# Recognizing a polymerase nucleotidyl transferase domain

The site on this polymerase nucleotidyl transferase domain-containing protein posed a problem of mixed chemistry: nonpolar side chains lay among acidic and basic ones. A helical minibinder had to cover the former without stranding the latter away from water.

Target: MNKKNKPGHKQIIQRIVEKIKNNYNPEKIILFGSYAWGNPTKDSDIDLFIVKDTDEKPGDRQISVREILDEENALFALEPLIYTPEETEKRLKLGDGFIKKIFDKGVVVYG

Starting binder: SEEELEAMIEEAEKNGDTDEAARKLFEKFDEFFAEGPDDYHAYLRLLDKFYRRLIKAKKAASQ

Here is the predicted structure of the unmutated complex.
């Protein structure tokens, strides 16, 4: 941007969510971490929990999402967590407190 | 280890084999994901750090 005001984290998160929605077509995206329940700084990761019904291996999911976001990832650290519905249900049944917190306190940004 | 990943990334930055380094980085994530969330969260932060360096190196090489 060549304007006097540079894009902030909220504008970048909005752009990231739209790009993932349109190009990866997930079931759900939940914002978590400092942007959802903390005090984000310029160095804070952008933390997204993504539910995608896919047969991709986990590393291939990372490739798919990160390639969509190369421009944004060059500027901001990203932590996309990409689970299938079945994997999500499995972790919740096992009592995974981290996944439970995402669903309890995260901000659903799509789905 | 982080030291081994650093060496791999530095070599890719020098010789331009950034696509191969990225492939290895994501393949290693498959291993950590299978072991559970405690193991892969630390790796995911390293993965992001190193992947971002590979993106920058690839862009510089295309100038």

All structures and outcomes here were computed, and remain unverified by experiment. Each mutant was built on the incumbent, the best binder up to that point.

## 1. L44Y/K56E

Binder L44, in helix 3, lay against target E79 and L81; K56 made no lasting contact. With the starting design as baseline, the pair lowered predicted affinity. Y44 had the same neighbours and E56 none, so the contacts left the decline unexplained.

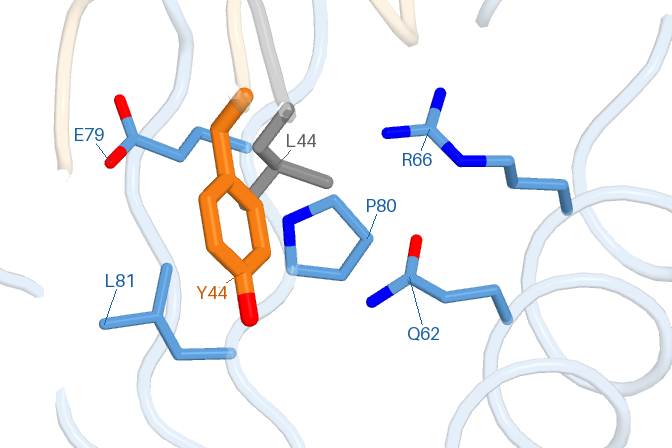
L44Y near target E79 and L81, with the old side chain gray, the new orange and target residues blue. Each close-up shows one of several predicted models, with close polar atoms joined by dashes; the text follows the consensus of the predictions, so the two can differ.

## 2. Y40V/H41Y/S62A

In helix 3, Y40 hydrogen-bonded to target Y83, H41 touched target F98, and S62 was outside the interface. The mutant was expected to come out far ahead, and became the incumbent. V40 only grazed the target, but Y41 reached target F32, E79, L81 and F98 and hydrogen-bonded to D47. A larger ring tipped with a hydroxyl plausibly suited this partly oily, partly acidic patch, although no mutation was tested alone.

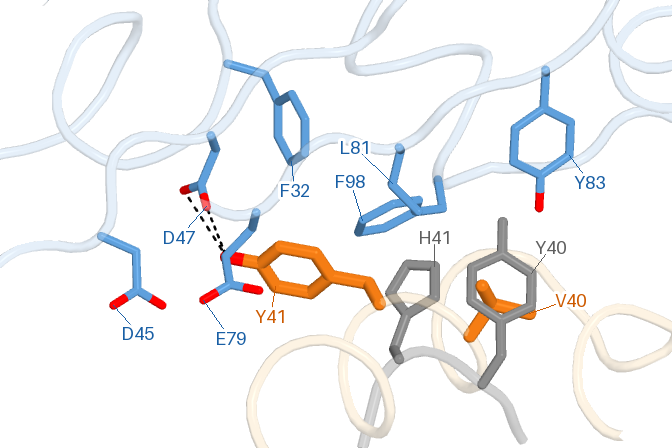
H41Y and Y40V with target F32, D47, L81, Y83 and F98.

## 3. D38E/R45K

Binder D38 touched target F98, while R45 formed a salt bridge with target D45 and a backbone hydrogen bond to E79. In silico, affinity improved over the incumbent, and both mutations were carried forward. Each kept its charge and its partners, leaving no evident structural reason for the gain.

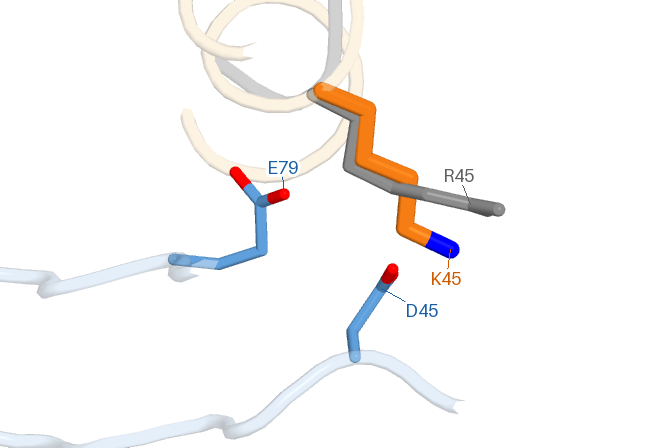
R45K beside target D45 and E79.

## 4. D30E/F33L/E35D

In helix 2, D30 touched target K57 and hydrogen-bonded to the G59 backbone, while F33 covered target P58, Y83 and E87. The backbone of loop residue E35 bonded to target R91. Carrying these mutations, the modelled complex appeared far less stable. L33 reached only P58, the E35 bond vanished, and E30 approached target D60. Lost aromatic packing and repulsion between acids may both have contributed.

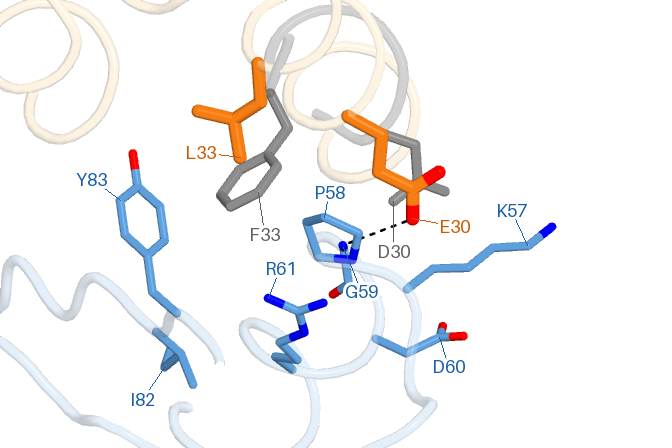
D30E and F33L with target K57, P58, D60 and Y83.

## 5. S1L/D19S/I55M

Of these binder residues only I55, in helix 3, engaged the target, at D70 and N73. Relative to the incumbent, the mutations reduced predicted affinity. M55 found no lasting partner, and binder Y51 lost its hydrogen bond to target D70. Flexible methionine perhaps anchored this end less well than branched isoleucine.

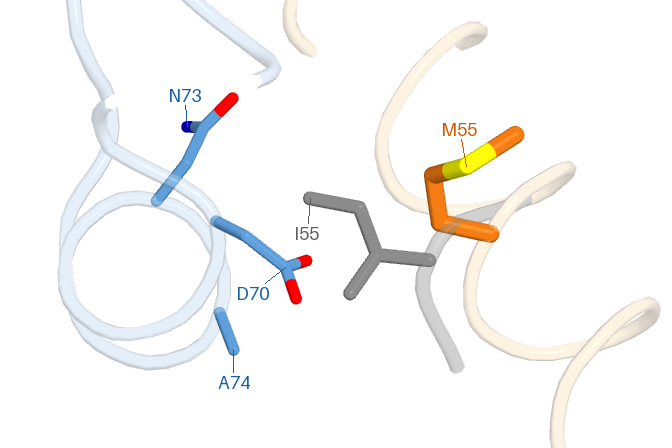
I55M near target D70, N73 and A74.

## 6. F26L/L44M

F26, in helix 2, spanned target G59, Q62, I63 and R66; L44 now rested on target Q62 and L81. If tested, the mutant was expected to fall far behind the incumbent. M44 added contacts with target E79 and P80, but L26 lost Q62 and R66. Leucine was probably too small to replace the ring, though methionine may have shared the cost.

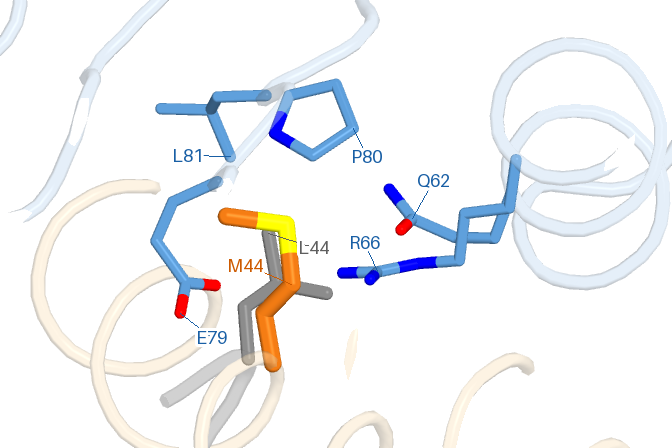
L44M among target Q62, E79, P80 and L81.

## 7. E38D/R52K

Binder E38 touched target F98; R52, in helix 3, lay on target N73 and A77 and bonded to the N73 backbone. Computed affinity declined relative to the incumbent. D38 still met F98, but K52 shifted its bond to the target F76 backbone, and binder D48 lost hydrogen bonds to target N73 and L78. Arginine's broad guanidinium group may have organized this region, although the reversion at 38 could also have mattered.

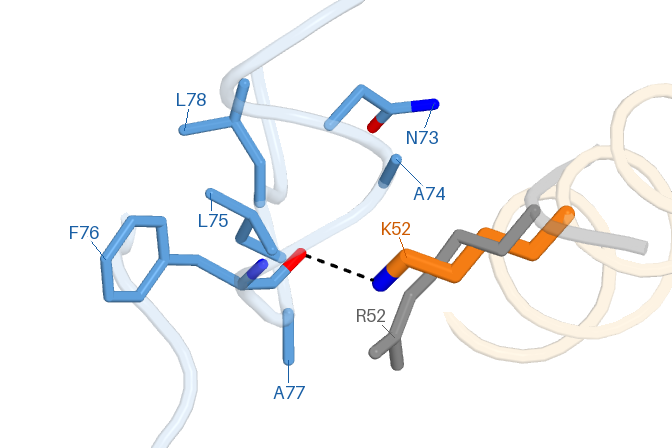
R52K with target N73, F76, A77 and L78.

## 8. D30H/R52V

Binder D30 and R52 hydrogen-bonded to the target backbone at G59 and N73, respectively. With both replaced, the predicted complex appeared far less stable. No reliable binding arrangement emerged. Valine's side chain could not donate a hydrogen bond, and histidine may have fitted poorly beside G59, but these explanations remained conjecture.

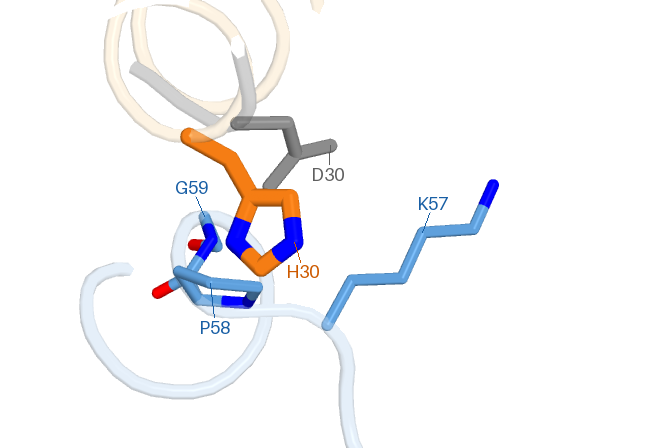
D30H, overlaid on the incumbent's pose, near target K57, P58 and G59.

## 9. F29N/D30V/A34W

F29, in helix 2, lay on target P58 and Q62, D30 bonded to target G59, and the backbone of loop residue A34 bonded to target R91. Against the incumbent, these mutations sharply lowered predicted affinity. N29 disengaged, V30 merely touched P58, and W34 only brushed R91. The simultaneous loss of ring packing and hydrogen bonds was the likely cause.

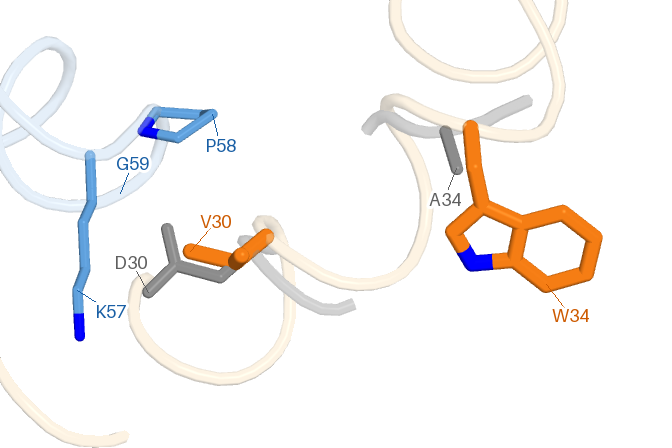
D30V and A34W, with target K57, P58 and G59.

## 10. E20K/K58R

Neither E20, in helix 2, nor K58, in helix 3, had a lasting target contact. The mutant was expected to come out level with the incumbent, which was retained. R58 formed a salt bridge with target D70, but an ion pair at the rim may barely have repaid the cost of displacing water.

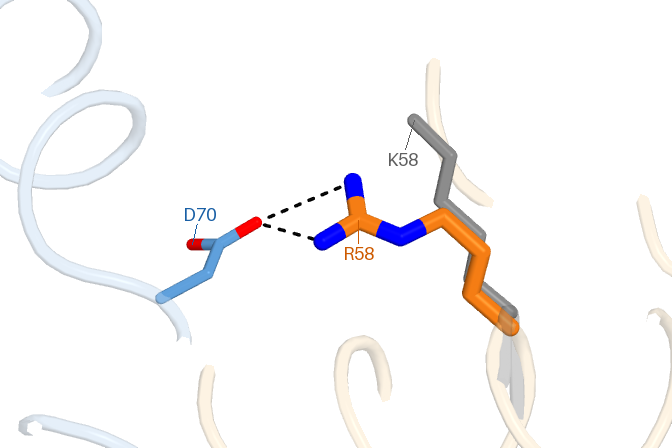
K58R beside target D70.

## 11. D30S/P37A

Binder D30 met target K57 and G59; P37, early in helix 3, nestled among target Y83, R91, D96 and I99. In silico, affinity was on par with the incumbent, and neither mutation was kept. S30 preserved the G59 hydrogen bond, suggesting that a short polar group could serve without a charge. A37 touched target F98 and I99 and bonded through its backbone to D96, perhaps offsetting the binder loop's lost bonds to R91.

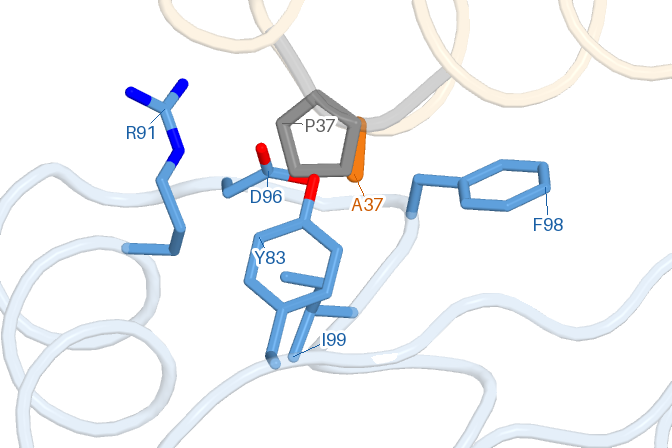
P37A among target Y83, R91, D96, F98 and I99.

## 12. D30S/F33L/D48V

Binder D30 bonded to target G59, and F33 covered target P58, Y83 and E87. D48, in helix 3, paired with target R66 and hydrogen-bonded to N73 and the L78 backbone, but lay near acidic E79. Carrying this set, the modelled complex appeared far less stable. Its geometry was too uncertain to interpret. Since D30S had been tolerated in mutant 11, suspicion fell on the lost ring and on nonpolar valine in a polar site.

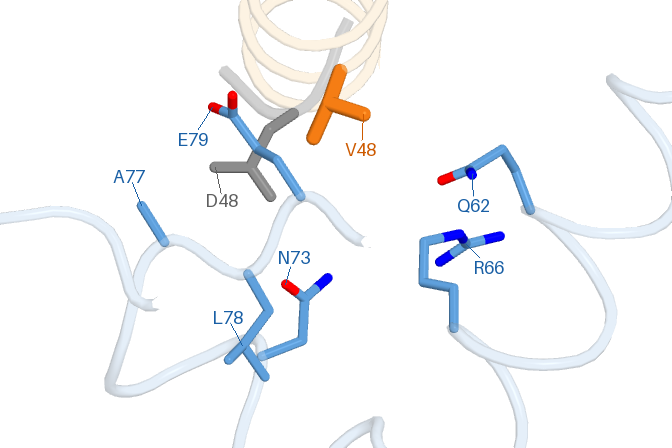
D48V with target R66, N73, L78 and E79.

## 13. F33V/P37G/L44N

Binder F33 and P37 both lay against target Y83, among other residues, while L44 touched target Q62 and L81. From the incumbent's baseline, predicted affinity fell steeply. V33 retained only P58, G37 disengaged, and the binder loop released target R91. N44 gained hydrogen bonds to target R66 and the P80 backbone, which apparently could not replace the lost nonpolar packing.

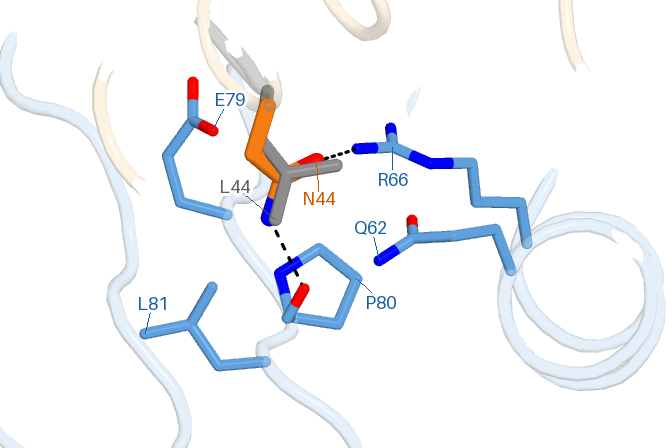
N44, from L44N, near target R66, P80 and L81.

## 14. R23F/V40A/Y41I

R23, in helix 2, skimmed target I63, V40 touched target L81, and Y41 occupied the patch around target F32, D47 and F98. The mutant was expected to trail the incumbent by a wide margin. The model could not place it dependably. Isoleucine lacked tyrosine's reach and hydroxyl, a plausible but unisolated cause.

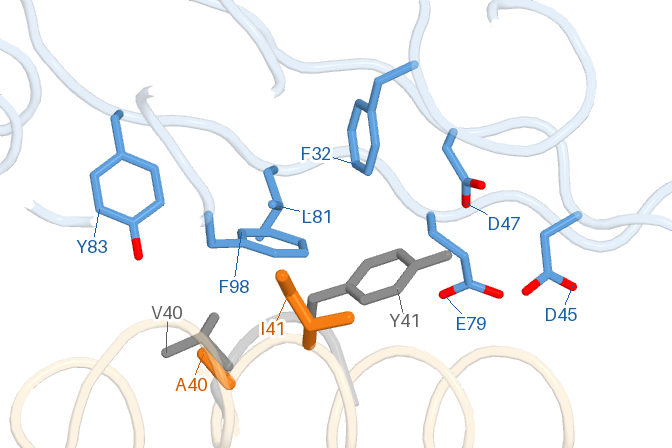
Y41I and V40A, overlaid on the incumbent's pose, with target F32, D47, L81 and F98.

## 15. A22G/F29L/D30R

Along helix 2, A22 grazed target I63, F29 lay on target P58 and Q62, and D30 adjoined target K57. Computed affinity declined greatly relative to the incumbent. No trustworthy pose was found. Glycine may have loosened the helix, leucine offered less surface, and arginine would have brought positive charge toward K57.

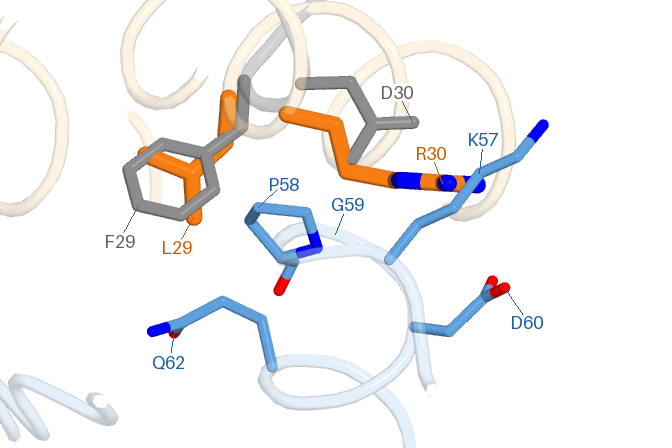
F29L and D30R, overlaid on the incumbent's pose, near target K57, P58 and Q62.

## 16. F26L/Y41L/Y51W

Binder F26 spanned target G59, Q62, I63 and R66, and Y41 bonded to target D47. Y51, in helix 3, lay on target R66 and had bonded to D70. With these mutations, the predicted complex appeared far less stable. L26 again lost Q62 and R66, L41 gave up D47, L81 and F98, and W51 turned toward Q62 and I63. The result echoed the earlier mutants that replaced rings at 26 or 41 with aliphatic groups.

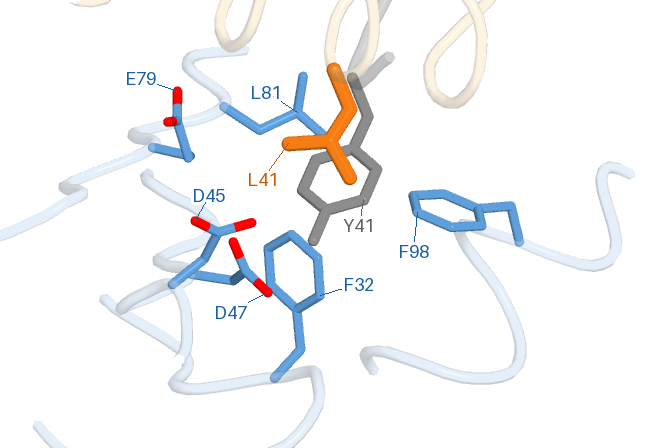
Y41L with target F32, D47, L81 and F98.

## 17. F29Y/L46Y/D48S

Binder F29 rested on target P58 and Q62, L46 in helix 3 had no lasting target contact, and D48 paired with target R66 while lying close to E79. With the incumbent as baseline, the mutations raised predicted affinity and were adopted. Y29 kept the same partners, Y46 stayed clear of the target, and S48 hydrogen-bonded to both R66 and E79. A neutral hydroxyl could link opposite charges while repelling neither, a plausible source of the gain, though serine was never tested alone.

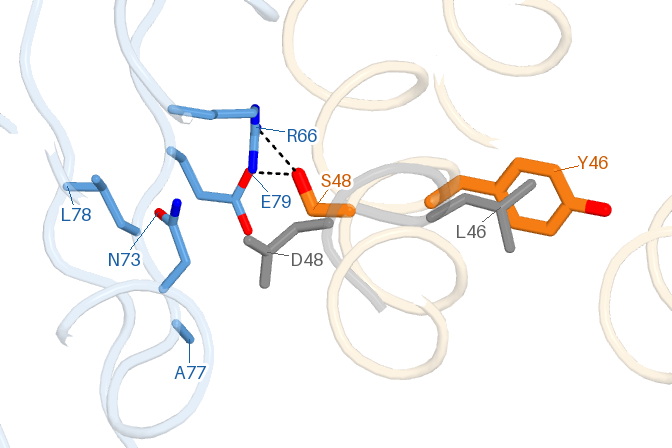
D48S and L46Y, with target R66, N73 and E79.

## What the site favored

Mutant 17 was the best overall, predicted to bind far more strongly than the starting design. It combined the mutations of mutants 2, 3 and 17.

Final binder: SEEELEAMIEEAEKNGDTDEAARKLFEKYDEFFAEGPEDVYAYLKYLSKFYRRLIKAKKAAAQ

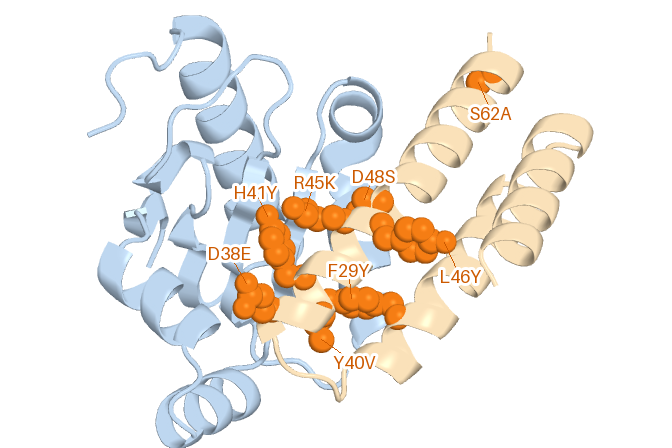
The final complex, with the target pale blue, the binder pale orange, and side chains changed from the start as orange spheres.

Because mutations came in groups, each positional preference was an inference. The predictions favored aromatic rings at binder positions 26, 29 and 33, covering the target from P58 to R66 and reaching Y83, and tyrosine at 41, packing against target F32 and F98 while bonding to D47. Leucine at 44 and isoleucine at 55 supplied compact nonpolar contacts, and proline or alanine served at 37.

Among polar positions, they favored aspartate or serine at 30 for the target G59 backbone, lysine at 45 for target D45, serine at 48 between target R66 and E79, and arginine at 52 by target A77. They disfavored shrinking the rings, putting bulkier or basic groups at 30, and placing valine at 48 or 52. Extra polar contacts alone did not ensure a predicted gain.